The surface this binder covers on its target, a conjugal transfer protein from Bacillota, is built from helices, strands and the loops between them. The binder is a 74-residue minibinder.

Target sequence: MLHTLKKDGVVLPNKLWECANGEGHITNVLKHWGHDVVTSDLIDRGSIDKKIDFLKIEDNPYKRRSIITNPPYKQSLEFVRKSIDILETGELAIFHLKIQFLEGKERYKFFKENPPKYVYIHSSRVRCAMNGDFEKYKASAVCYCWFVFEKGFDGETTIRWIE

Starting binder: GRTITVKSADGLRAVAYLTLYEPYMRDGFTKTPEGRAKFARMERSIRTLLADDPDALARAERDIAQIKAERAAQ

A model of the two together, with the target as the first chain:
């Protein structure tokens, strides 16, 4: 998924914070590419820089860093909202989420005040079906996106389909 | 890949519907009455949400027509 962004020529900031590190899948790719990544999570499994309950912080512990993560599904809007709240103007909040994040009454209200700058839509939904297991993977053949919010952005959203 | 610009939260929702419309149409979900009703509802939603954004509406109409033509040719 990150490889698709790089292939399409999307340039990510060098200094990043993965605030819901999980198993480190995003962090490992970013560090392999040479990014300066700090990591946190609610749970310290021995592989994070600091144990942080991201939703409860009031002050940004890492200055001059954009945020990139795949947050817990149930708290996706809360993570985006917190990110925009603590970031400085021009810093990015970059989220890997399902296309359905664009739906919903609460998120509609949020987008009116906080439009994303970019939405990168992964178009390879056919890939799951082409493995011959469409019936098995029908519910899991979801469309993932990279949502890029820029603190202070109030312009028109650019949407691009990526392979 | 495709690139569009949308002016509002309505446009963002329309893109969600359009994105889900394309693979469902290609996967043959229109073979049942329930599926056909879903696609009709999605098409109405897209047009309603983009009514004030004629450039985005025109692009969405072109995409829908292309998808329907490709499906009809199969």
């Amino acid at each position: 998924m990150l490889h698709t962004l790089k292939k399409d020529g999307v340039v990510l900031p060098n200094k990043l914070w993965e605030c819901a590190n999980g198993e480190g899948h995003i962090t490992n790719v970013l560090k392999h590419w040479g990014h300066d990544v700090v990591t946190s999570d609610l749970i310290d499994r021995g592989s994070i820089d600091k144990k942080i309950d991201f939703l409860k912080i009031e002050d940004n512990p890492y200055k001059r860093r954009s945020i990139i993560t795949n947050p817990p599904y149930k708290q996706s809007l809360e993570f985006v909202r917190k990110s925009i709240d603590i970031l400085e103007t021009g810093e990015l909040a970059i989220f890997h989420l399902k296309i359905q994040f664009l739906e919903g009454k609460e998120r509609y209200k949020f987008f009116k005040e906080n439009p994303p700058k970019y939405v990168y839509i992964h178009s390879s939904r056919v890939r799951c079906a082409m493995n011959g297991d469409f019936e098995k993977y029908k519910a899991s053949a979801v469309c993932y996106c990279w949502f890029v919010f820029e603190k202070g952005f109030d312009g028109e959203t650019t949407i691009r389909w990526i392979e | 890949g495709r690139t569009i610009t949308v002016k509002s939260a309505d446009g963002l929702r329309a893109v969600a519907y359009l994105t889900l419309y394309e693979p469902y149409m290609r996967d043959g979900f229109t073979k049942t009455p329930e599926g056909r009703a879903k696609f009709a509802r999605m098409e109405r939603s897209i047009r309603t949400l983009l009514a004030d954004d004629p450039d985005a509406l025109a692009r969405a109409e072109r995409d829908i027509a292309q998808i329907k033509a490709e499906r009809a040719a199969q």

At the outset, the binder's short strand pairs with target residues T157 to W161, while its first helix lies across L102, Y108 and F111. Throughout, residues numbered above 74 are the target's and the rest are the binder's. All structures here are computed, and the effects on binding are estimates drawn from them, with no experimental test.

## K7R

Q: K7 sits in the loop after the binder's strand. What does the replacement K7R do?

A: It is predicted to impair binding greatly. Lysine rests against the target's E156, and arginine keeps that contact and adds a salt bridge, while binder F29 loses touch with K138. These contacts do not explain so large a setback, and the starting design stays.

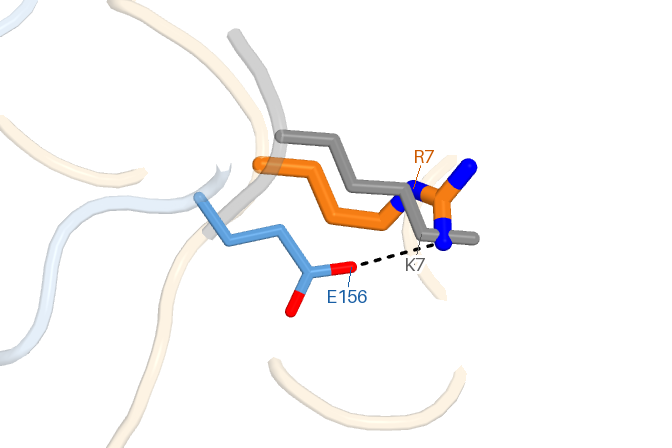
K7R beside target E156, with the old side chain gray, the new one orange and target residues blue. Each close-up shows one of several predicted models, with close polar atoms joined by dashes; some don't hold up in repeat predictions, and the text doesn't count them.

## Y17S

Q: What follows from Y17S, which trades a large ring for a small polar group in the first helix?

A: The modelled interface improves, and this becomes the best design so far. Neither side chain touches the target consistently. Elsewhere, binder R13 gains a salt bridge to E103 and T19 a hydrogen bond to W161, while the T19–C143 and F29–K138 contacts lapse. The benefit is probably indirect, perhaps from the helix settling differently.

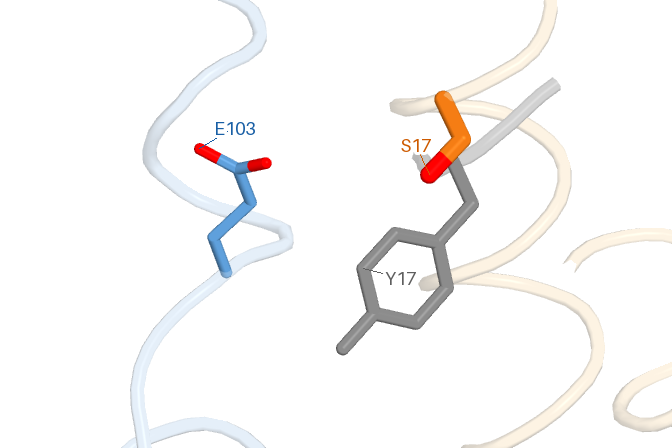
Y17S, shown with target E103.

## P23M

Q: How does P23M, further along that helix, fare?

A: It is predicted to improve binding and is carried forward. Proline only grazes the target's V126 and Y137, whereas methionine lies against A141, V142 and C143, although binder V15 and T19 lose contacts with W161. The long nonpolar chain probably fills space that proline cannot reach, and it also restores a backbone NH to the helix.

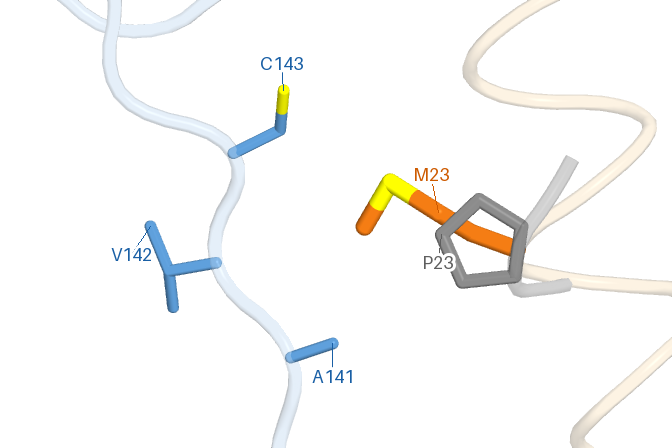
P23M with target A141, V142 and C143, the old binder laid onto the new pose.

## L20W

Q: One helical turn back, what comes of enlarging leucine with L20W?

A: The modelled interface improves, making this the best design so far. Leucine touches the target's I99 and Q100. Tryptophan keeps I99, extends to Y137, K138 and A141, and hydrogen-bonds to E103. Its broad ring and NH donor seem suited to a patch that mixes nonpolar surface with an acidic group.

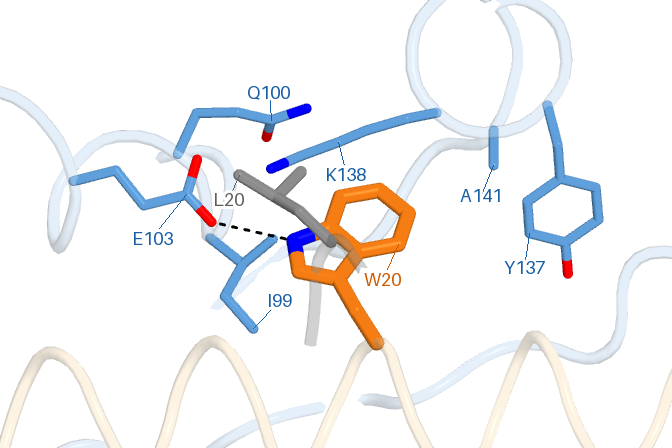
L20W among target I99, Q100, E103, Y137, K138 and A141.

## L18T

Q: What happens when L18T puts a smaller, more polar residue into the same helix?

A: This variant is predicted to impair binding and is dropped. Leucine leans on the target's W161, but threonine makes no lasting contact. It is probably too short to cover the ring, and it also favors helices less.

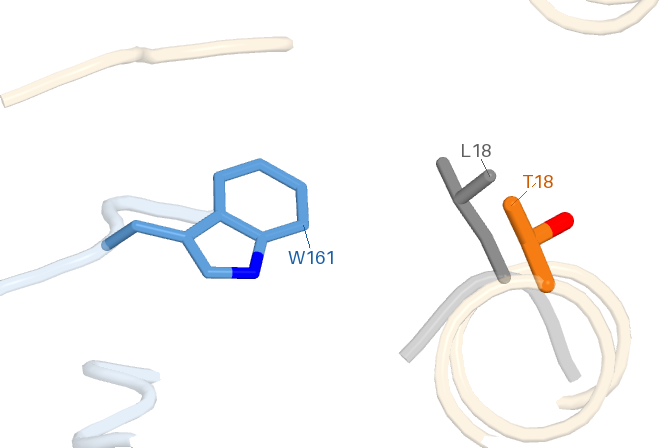
L18T beside target W161.

## R26K

Q: Does R26K, exchanging one positive residue for another in the first helix, matter?

A: Predicted binding is essentially unchanged, so R26 stays. Arginine brushes the target's S123, S124 and R125. Lysine lies against R125, bringing like charges close, which may cancel any benefit of the closer fit.

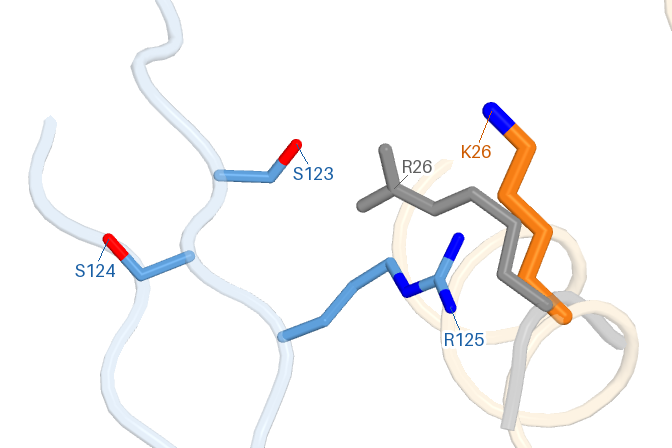
R26K near target S123, S124 and R125.

## I4R

Q: How does the binder's strand respond to a charge introduced by I4R?

A: The modelled interface holds about level, and I4 is retained. Both residues form a backbone hydrogen bond with the target's I159 and rest on W161. Strand pairing uses main-chain atoms, and arginine's long stem can plausibly stand in for isoleucine against the ring.

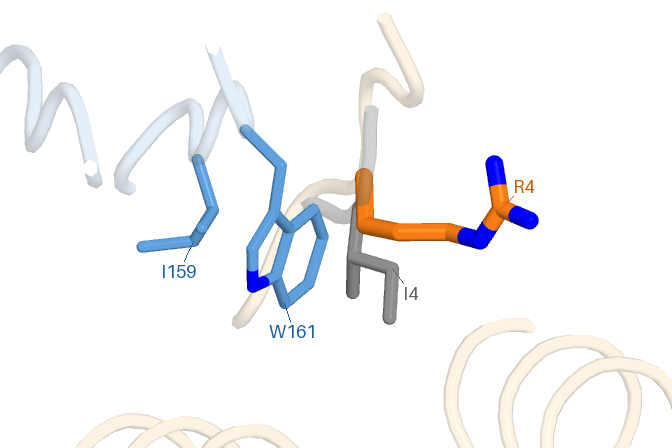
I4R with target I159 and W161.

## L12Q

Q: Near the start of the first helix, what is the effect of the polar replacement L12Q?

A: The modelled interface deteriorates sharply, and the variant is discarded. Leucine nestles among the target's L102, F111, P116 and T157. With glutamine the binder cannot be placed reliably, so its new contacts are unknown. Burying an amide in this largely nonpolar pocket is likely costly.

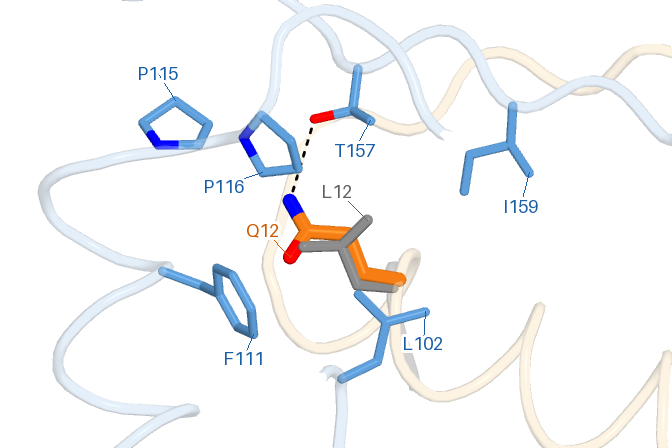
L12Q with target L102, F111, P115, P116, T157 and I159.

## D10N

Q: What if D10N removes a negative charge nearby in the helix?

A: Predicted binding stays much the same, and D10 remains. Aspartate and asparagine both touch the target's Y108 and hydrogen-bond to it, suggesting that this contact does not need the charge.

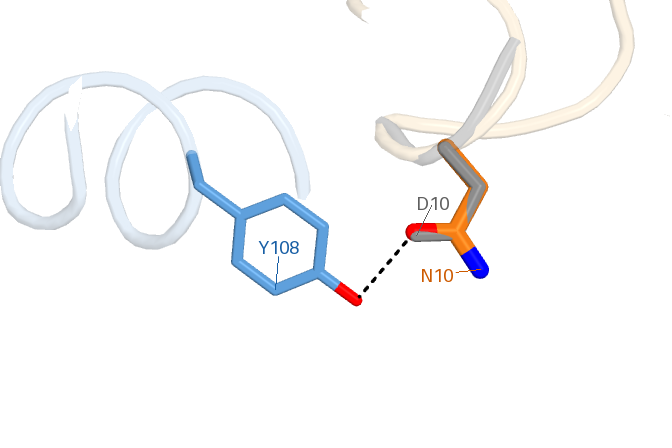
D10N beside target Y108.

## G35L

Q: What does G35L do by adding a side chain to the second helix?

A: It leaves the modelled interface about as good as before and is not adopted. Glycine hardly reaches the target's F134, while leucine meets both G132 and F134. Elsewhere, binder T3 loses its hydrogen bond to R160. Added contact here brings no net predicted gain.

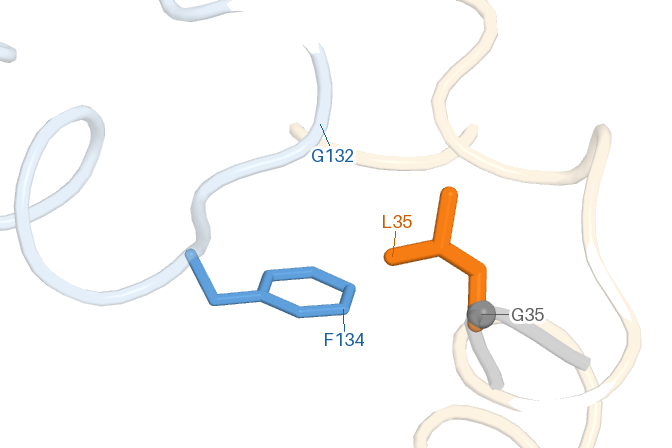
G35L with target G132 and F134.

## K7Y

Q: Back in the loop after the strand, how does the aromatic replacement K7Y perform?

A: It is predicted to impair binding severely, so K7 stays. Lysine lies against the target's E156, but the tyrosine variant has no dependable modelled position. Since arginine also fares badly, positive charge alone seems insufficient. Lysine's slender, flexible shape may matter, though the contacts do not establish this.

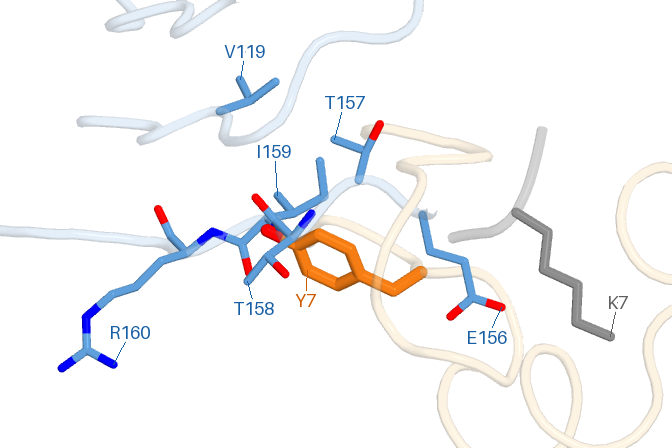
K7Y with target V119 and E156 to R160, the variant laid onto the earlier design's pose.

## W20E

Q: What results from W20E, which places an acid in the middle of the first helix?

A: The modelled interface deteriorates, and tryptophan is kept. Glutamate hydrogen-bonds to the target's Q100 but gives up the ring's contacts with I99, Y137, K138 and A141. It also sets a negative charge near E103, formerly a hydrogen-bond partner. Lost coverage and repulsion probably both contribute.

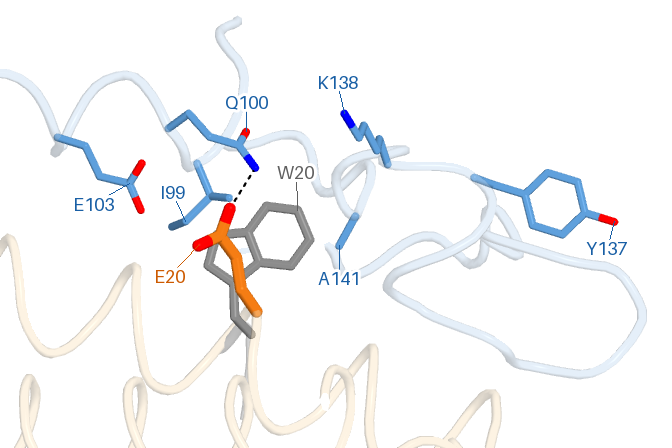
W20E among target I99, Q100, E103, Y137, K138 and A141.

## D27K

Q: What does reversing a charge with D27K, late in the first helix, bring?

A: Little changes in predicted binding, and D27 is retained. Aspartate touches the target's V126 and Y137 and hydrogen-bonds to the latter. Lysine still touches Y137 but bonds to the backbone of C128, so one polar contact apparently substitutes for another.

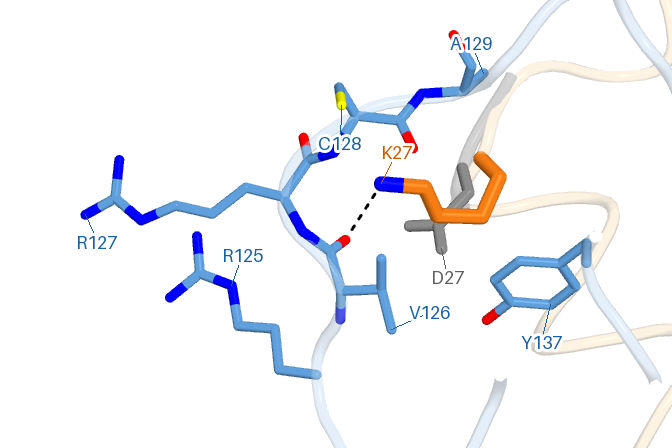
D27K with target R125 to A129 and Y137.

## K38L

Q: In the second helix, how does the nonpolar replacement K38L turn out?

A: It is predicted to impair binding and is set aside. Both side chains rest on the target's F134, so the local contact offers no explanation. Farther away, the binder-to-target contacts R13–Y108, L18–W161 and T19–W161 disappear, hinting that the first helix shifts.

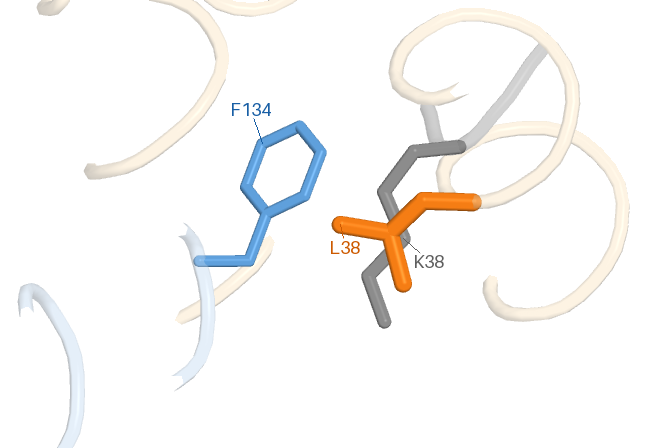
K38L beside target F134.

## L12W

Q: What happens in the first helix when L12W supplies a larger hydrophobic side chain?

A: The modelled interface deteriorates markedly, so leucine stays. Tryptophan keeps the target's F111, P116 and T157, adds P115 and hydrogen-bonds to T157, but loses L102. Binder A9 also parts from F111, and D10 no longer lies against Y108. The ring may be too bulky to let the helix sit properly.

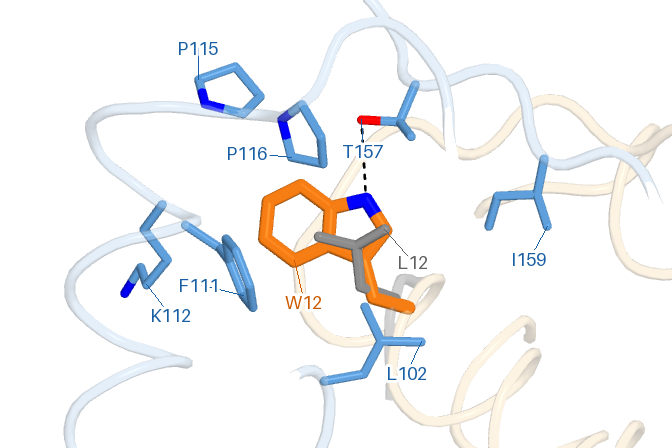
L12W with target L102, F111, K112, P115, P116, T157 and I159.

## L12V

Q: And what does a smaller hydrophobic residue do there, in L12V?

A: A large loss of binding is predicted, and the variant is not kept. Valine retains the target's L102 and T157 but falls short of F111 and P116. Taken with glutamine and tryptophan, this suggests that the pocket needs leucine's size and shape as well as its nonpolar character.

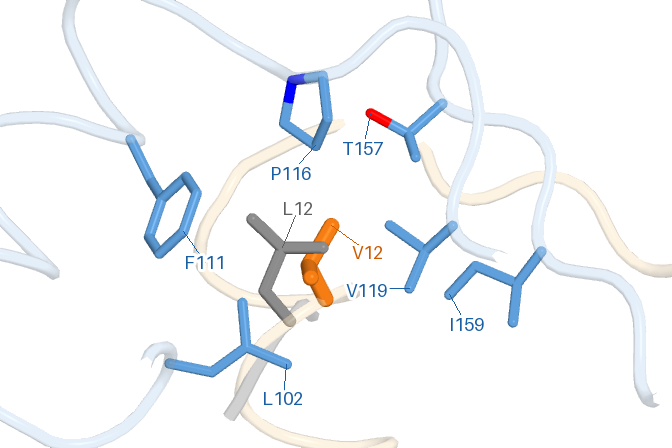
L12V with target L102, F111, P116, V119, T157 and I159.

## The resulting design

The best design overall is Y17S+L20W+P23M. Its modelled interface is confidently placed, and it is predicted to bind far better than the start.

Final binder: GRTITVKSADGLRAVASLTWYEMYMRDGFTKTPEGRAKFARMERSIRTLLADDPDALARAERDIAQIKAERAAQ

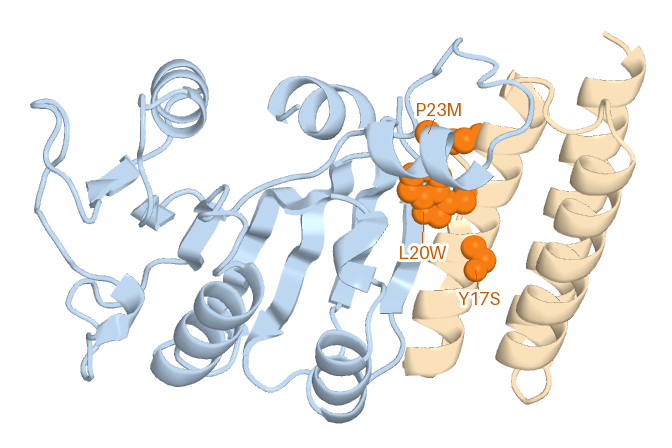
The whole final complex, with the target pale blue, the binder pale orange and side chains that differ from the start as orange spheres.

## What this target wants

The predictions favor a binder that pairs its backbone with the target's T157, I159 and W161 and lays a helix alongside. That helix does best with leucine at 12, in the pocket by L102 and F111, and leucine at 18, against W161. It also benefits from tryptophan at 20, spanning I99 to Y137 and bonding to E103, and methionine at 23, near C143. Serine is preferred to tyrosine at 17, apparently indirectly, and lysine is favored at 7 and 38 for less clear reasons.

Binder positions 4, 10, 26, 27 and 35 tolerate the replacements tried, without predicted gain. The models argue against resizing L12 or making it polar, shortening L18, placing an acid at 20 near the target's E103, or assuming that an extra salt bridge or hydrogen bond makes a better design.